Scientist: The target is Mini-ribonuclease 3 from Candidatus Egerieicola, possibly a single domain of it.

Target sequence: MDSPKLCNPLVLAYQGDVVYELLVRRRLIETTRLGVSALHRETVKRVCAHYQSQAMEILEPMLTQEELEIYKRGRNASSHVPRHADVLEYRRATGFEALFGYLSLSGQEQRLEELFEAFWQPPQSPAKSK

Starting minibinder: GVDEIADELFLAYFDLKVKIYELHQLILSKGDNEEANEILAKYLEYKHEFYEAVYREDDDDDDDDDIDEFEELLEKMKKLAKRAEKVVKKLKKQ

Folding the sequences together gives this model.
């Protein structure tokens, strides 16, 4: 693979899909005691396009120029959206995934974790009652 | 019922993920490929459609449209998996 910066943005988005879901599942396992079904549901909430789009509102102002360019390329890569999808949310989610894929393929693991921490929202559980 | 179709959809989705992962590894090692990129784009579209359907708790209305929507997605995933498998075989021959 040539430089990750030159990679097709959809290839970056696929990489980011894998990496981001790993981060979500690992964080939930490490920080909760959810059973398998609840763990799956909490993962789904955080990997859907809506959540990823909301995360970009937090992330966008903290991106470098290079990171912003990667995000925009991913955002603009899809010409079609899923049936019943909010167009803006889906495109922002694809940009979000391209950004995470880029950071992953370029070996920027510390930066990837920094961005993940910026928007992470733990499950709203009765943890306060323990 | 909806539960049986959801189970089939999960199995088809996992099968698709395996084939897409193989395709992705070949793109990374052998370089860009237009058909492979189209397959990745459709995978991302179907993956988001899948998670939207799963995230939305199966509604209380046992609507035939919901069953038809799940079966349509199932068929799309199966077709995409077969397409990905063919491209993987072609790329391995290079």
């Amino acid at each position: 693979m040539d430089s990750p910066k030159l990679c097709n943005p959809l290839v970056l988005a696929y990489q980011g899909d894998v990496v981001y879901e790993l981060l979500v599942r690992r964080r939930l396992i490490e920080t909760t005691r959810l059973g398998v079904s609840a763990l799956h549901r909490e993962t789904v909430k955080r990997v859907c396009a809506h959540y990823q789009s909301q995360a970009m509102e937090i992330l966008e102002p903290m991106l470098t120029q290079e990171e912003l360019e990667i995000y925009k390329r991913g955002r603009n890569a899809s010409s079609h959206v899923p049936r019943h999808a909010d167009v803006l949310e889906y495109r922002r989610a694809t940009g979000f995934e391209a950004l995470f894929g880029y950071l992953s393929l370029s070996g920027q693991e510390q930066r990837l974790e920094e961005l993940f921490e910026a928007f992470w929202q733990p499950p709203q559980s009765p943890a306060k009652s323990k | 019922g909806v539960d049986e179709i959801a189970d089939e959809l999960f199995l088809a989705y996992f099968d698709l993920k395996v084939k897409i992962y193989e395709l992705h590894q070949l793109i990374l090692s052998k370089g860009d490929n237009e058909e492979a990129n189209e397959i990745l784009a459709k995978y991302l579209e179907y993956k988001h459609e899948f998670y939207e359907a799963v995230y939305r708790e199966d509604d209380d209305d046992d609507d035939d449209d919901d069953i038809d929507e799940f079966e349509e997605l199932l068929e799309k995933m199966k077709k995409l998996a077969k397409r990905a498998e063919k491209v993987v075989k072609k790329l391995k021959k290079q």

Colleague: All structures and binding changes here are computed, not measured, and reflect how a model judges each mutant's interface.

Scientist: Would the binder's D58Y mutant outcompete the starting design?

Colleague: Plausibly not; they look evenly matched in the prediction. D58 sits in a loop, with no lasting hold on the target. Tyrosine lies against the target's H40, R41 and V44 and hydrogen-bonds to H40, but these additions bring no net advantage, so the start remains the current lead.

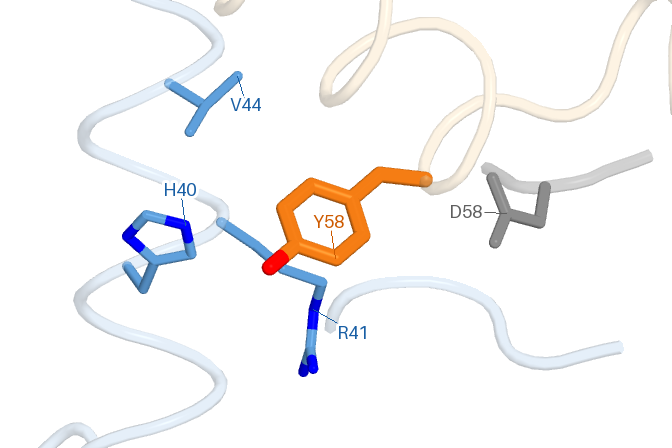
D58Y beside target H40, R41 and V44, with the old binder overlaid on the new pose, the old side chain gray, the new orange and target residues blue. Only one of the repeated predictions is pictured each time, with dashes for its possible hydrogen bonds; only those that persist from model to model count as bonds in the text.

Scientist: Will the target be bound less tightly after H48N?

Colleague: Yes, less tightly, the model predicts. H48, on the binder's second helix, rests against the target's A49 and Y90. With asparagine, the binder cannot be placed reliably. Perhaps a smaller amide cannot cover that surface as the histidine ring does.

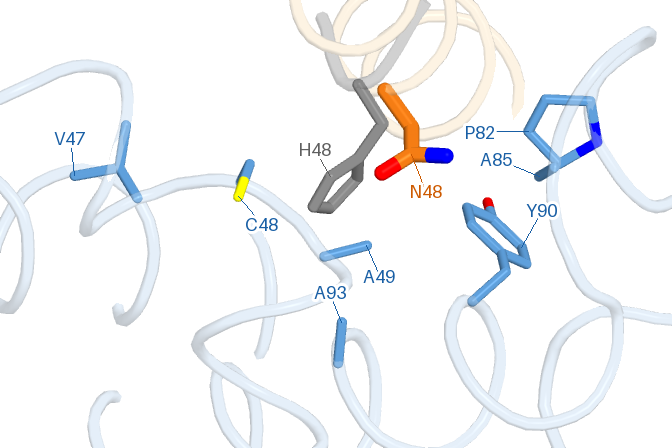
H48N with nearby target residues, including A49, P82 and Y90.

Scientist: Does H24Q make this a weaker binder?

Colleague: Yes, it is predicted to be far weaker. H24, on the first helix, touches the target's V11 and Y14 and hydrogen-bonds to Q15. The mutant's placement is too uncertain to read contacts from. Glutamine can also form hydrogen bonds, so histidine's particular shape probably matters.

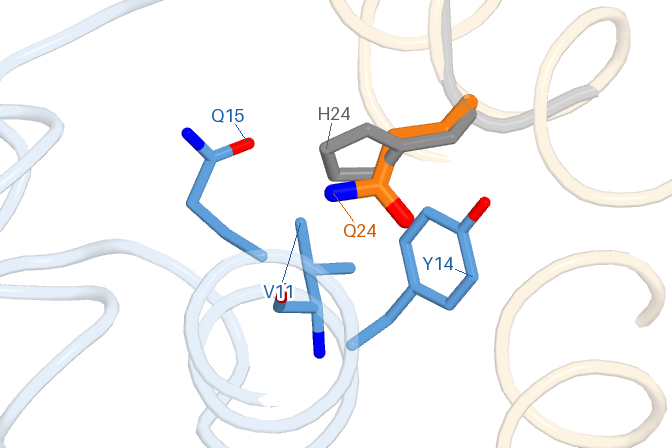
H24Q near target V11, Y14 and Q15, with the mutant overlaid on the earlier design's pose.

Scientist: If the current lead acquires Y51H, which way would binding move?

Colleague: Probably nowhere; predicted binding stays flat. Y51, on the second helix, hydrogen-bonds to the target's E21 and covers V44 and V47. Histidine touches V47 and C48 instead, while the binder's K17 forms a salt bridge with E21, which may compensate. Tyrosine stays.

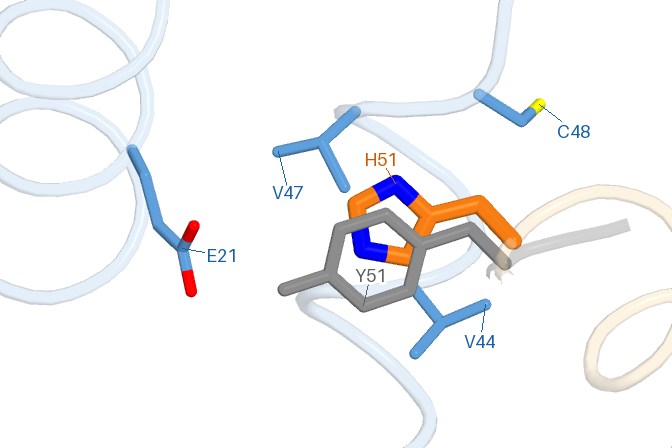
Y51H with target E21, V44, V47 and C48.

Scientist: Would I20V outcompete the current lead?

Colleague: Plausibly not; the model has them about level. Either branched side chain on the first helix meets the target's Y14. Elsewhere, the binder's K17 gains bonds to target Y14, D17 and E21, while its N37 and E45 lose contact with N8 and Y90, respectively. The shifts may cancel, and isoleucine is retained.

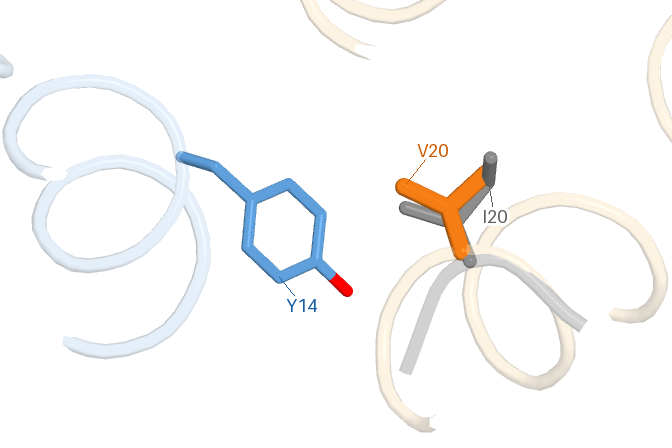
I20V beside target Y14.

Scientist: Will the target be held less tightly after A41N?

Colleague: Yes, far less tightly in the prediction. A41, on the second helix, sets its methyl group against the target's L10. Asparagine leaves the model unsure how the binder docks. A larger, polar group probably fits poorly so close to that leucine.

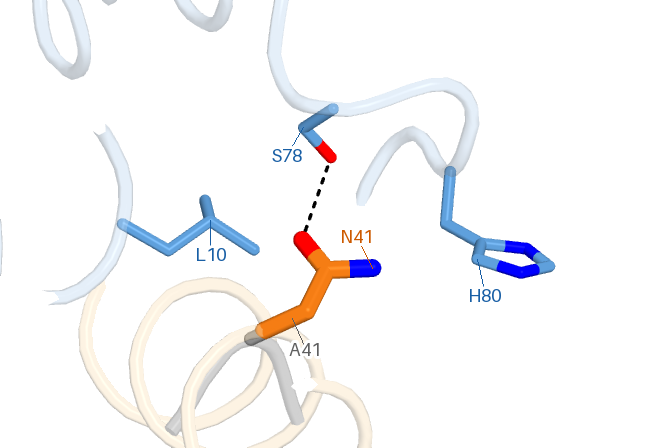
A41N near target L10, S78 and H80.

Scientist: Does K42F weaken the binder?

Colleague: No, it is predicted to bind far more strongly. K42, on the second helix, has no consistent partner on the target, whereas phenylalanine lies against H80 in a target loop. Ring-to-ring packing plausibly outweighs the salt bridge lost between binder K47 and target E97. The K42F mutant becomes the current lead.

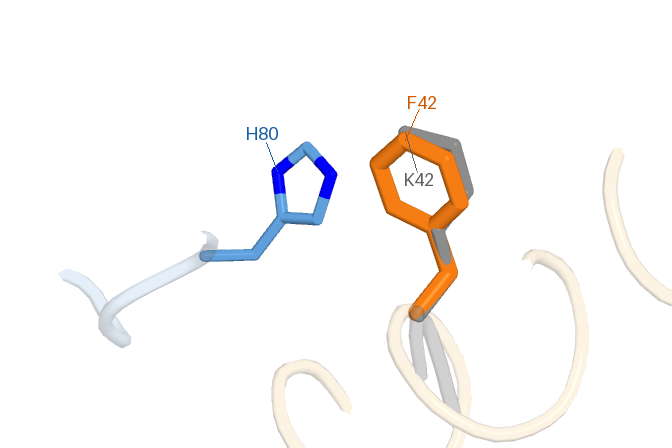
K42F beside target H80.

Scientist: Suppose that lead acquires A41G. Where does binding go?

Colleague: Upward, most likely, according to the model. Alanine rests on the target's L10, while glycine only grazes it. Given the asparagine result, space seems tight here, and removing the methyl may let the helix settle better, despite glycine's usual cost to helix stability. The current lead now carries K42F+A41G.

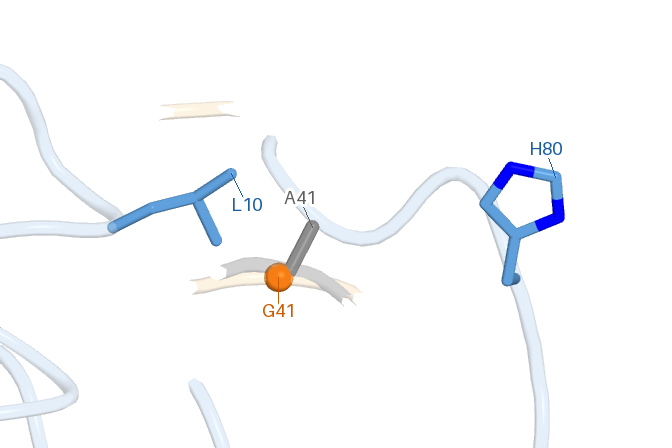
A41G near target L10 and H80.

Scientist: Would H24Y beat the current lead?

Colleague: No, it is predicted to lose. In this lead, H24 touches the target's Y14 and Q15. Tyrosine keeps both, adds V11 and hydrogen-bonds to Q15, but the binder's L28 comes away from target L105. The larger ring may displace that end of the helix. With glutamine also losing, the site appears to suit histidine's size and shape.

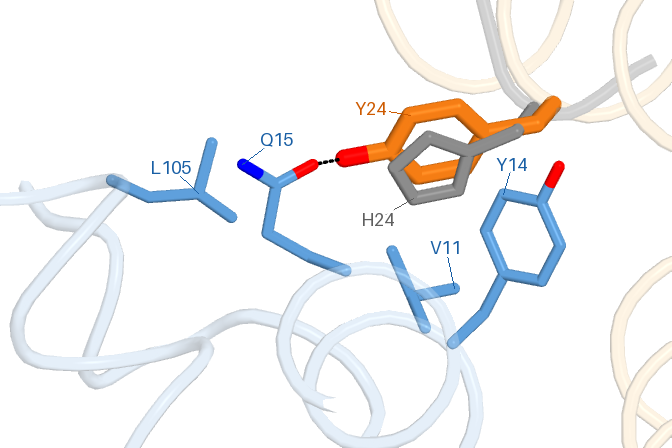
H24Y with target V11, Y14, Q15 and L105.

Scientist: Will the target be bound less tightly after E69D?

Colleague: Yes, a looser hold is expected. E69, on the third helix, lies against the target's R83. Aspartate forms a salt bridge with that arginine, but the binder's Y51 stops packing against target E21. Reaching R83 with a shorter side chain may shift the binder at a cost elsewhere.

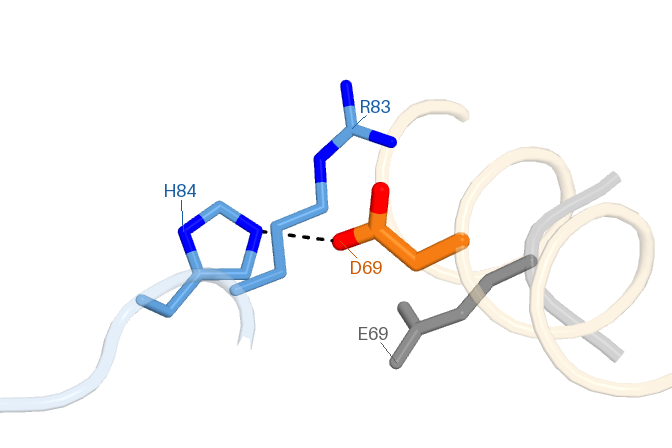
E69D near target R83 and H84.

Scientist: Does Y43I make it a weaker binder?

Colleague: Yes, much weaker, by prediction. Y43, on the second helix, sits against the target's Y14, and the isoleucine mutant has no dependable docked position. A branched aliphatic group probably cannot replace the broad contact between aromatic rings.

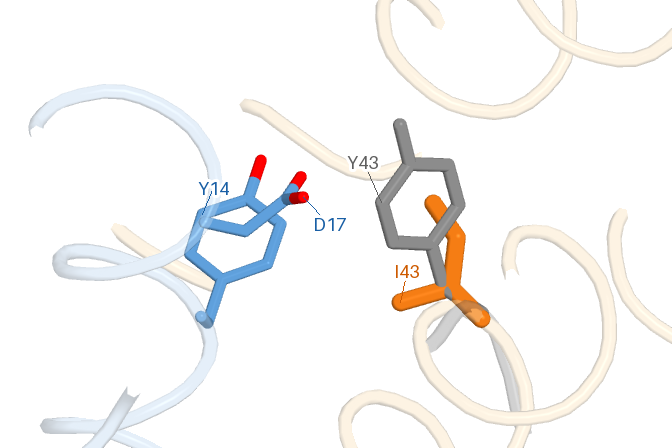
Y43I near target Y14 and D17.

Scientist: With Y21K added to the current lead, which way would binding move?

Colleague: Most likely upward, the model says. Both residues, on the first helix, only brush the target's Y14, so the local contact doesn't explain it. Farther away, binder E69 gains a salt bridge with target R83. A positive charge might also suit the target's acidic D17 and E21, though that is conjecture. The current lead becomes Y21K+A41G+K42F.

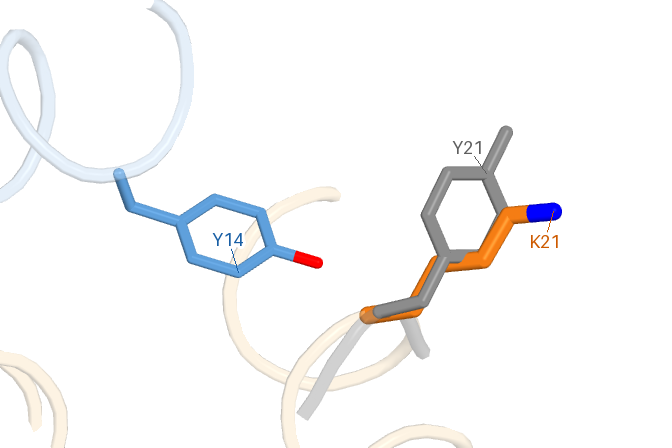
Y21K beside target Y14.

Scientist: Would A53I outcompete that lead?

Colleague: Plausibly not; their predicted binding is similar. At this position on the second helix, neither residue keeps contact with the target, so the extra hydrophobic bulk apparently has nothing there to grip. Alanine stays.

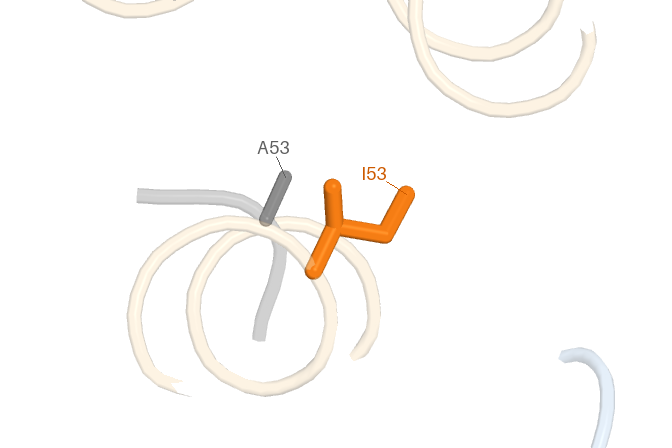
A53I, with no target residue close enough to be drawn.

Scientist: Will the target be held less tightly after D32A?

Colleague: Yes, far less tightly, as modelled. D32, in the loop between the first two helices, just skims the target's N8, and alanine loses even that. Along the second helix, binder K47 trades target E21 for E97, H48 trades P82 for A49, and L44 leaves D17. The faint N8 contact hardly explains so large a drop; aspartate may instead shape the turn that positions the helix.

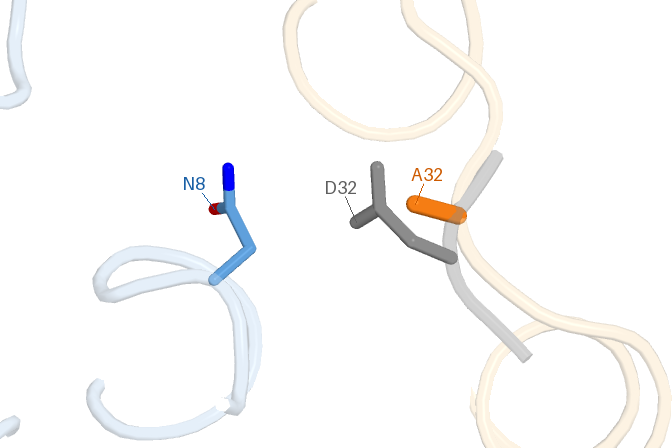
D32A near target N8.

Scientist: Does D58Y weaken binding when made on the current lead?

Colleague: No, predicted binding is about unchanged. Tyrosine again reaches the target's H40, where aspartate has no regular contact, but the binder's Y55 moves from H40 to K45. Binder H48 and E52 gain contacts with target E97 and H84, respectively, while E49 leaves P82. This looks like an even exchange, and D58 remains.

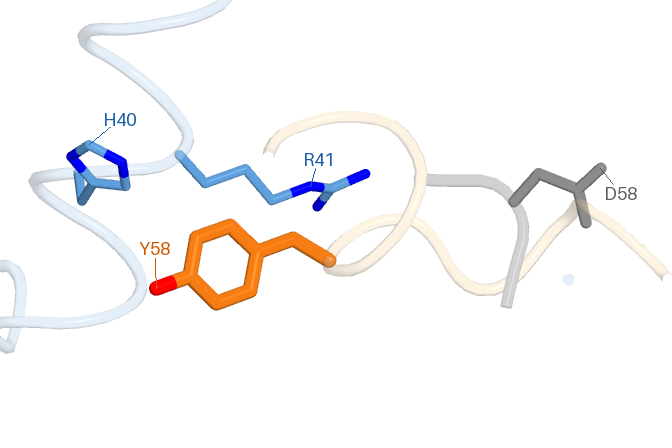
D58Y near target H40 and R41, with the old binder overlaid on the new pose.

Scientist: And if the current lead acquires E38D, where does binding go?

Colleague: Probably nowhere; the prediction is essentially flat. This change on the second helix preserves the charge, and neither side chain steadily engages the target. Glutamate is kept.

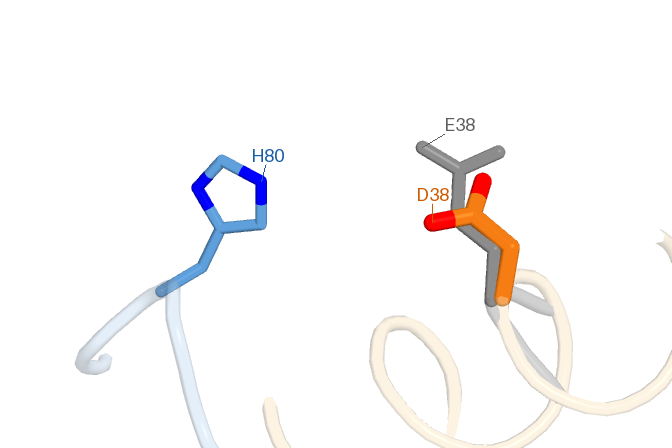
E38D near target H80.

Scientist: Which design comes out best overall?

Colleague: Y21K+A41G+K42F. It is predicted to bind far better than the start, and its interface is modelled with confidence.

Final sequence: GVDEIADELFLAYFDLKVKIKELHQLILSKGDNEEANEILGFYLEYKHEFYEAVYREDDDDDDDDDIDEFEELLEKMKKLAKRAEKVVKKLKKQ

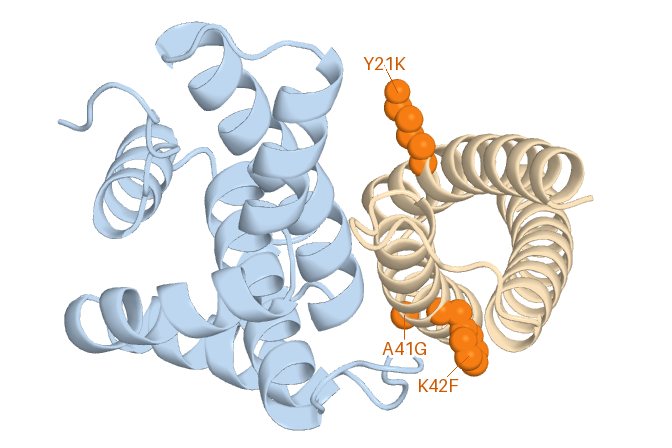
The whole final complex, with the target pale blue, the binder pale orange and side chains differing from the start as orange spheres.

Scientist: What does this target want from a binder?

Colleague: The predictions favor a snug cover over the target's V11 and Y14, supplied by the binder's I20, H24, I27, L40 and Y43. Histidine is preferred at 24 and an aromatic ring at 43, while 20 also accepts valine.

For the target's loop from H80 to H84, they favor phenylalanine at binder position 42 against H80, and histidine at 48 against P82 and nearby Y90. Binder E45 and E49 also line that loop, and E69 and E72 pair with its R83. On the target's acidic patch, binder K47 bridges to D17 and E21, while Y51, for which histidine does about as well, bonds to E21 and covers V44 and V47.

The predictions also favor glycine at binder position 41, lysine at 21 and aspartate at 32, although these make little direct contact. They argue against added bulk at 41, a shorter acid at 69, and the tested replacements for H24, Y43 and H48. New contacts alone are not enough: tyrosine at 58 adds some without improving predicted binding, and tyrosine at 24 adds some while lowering it.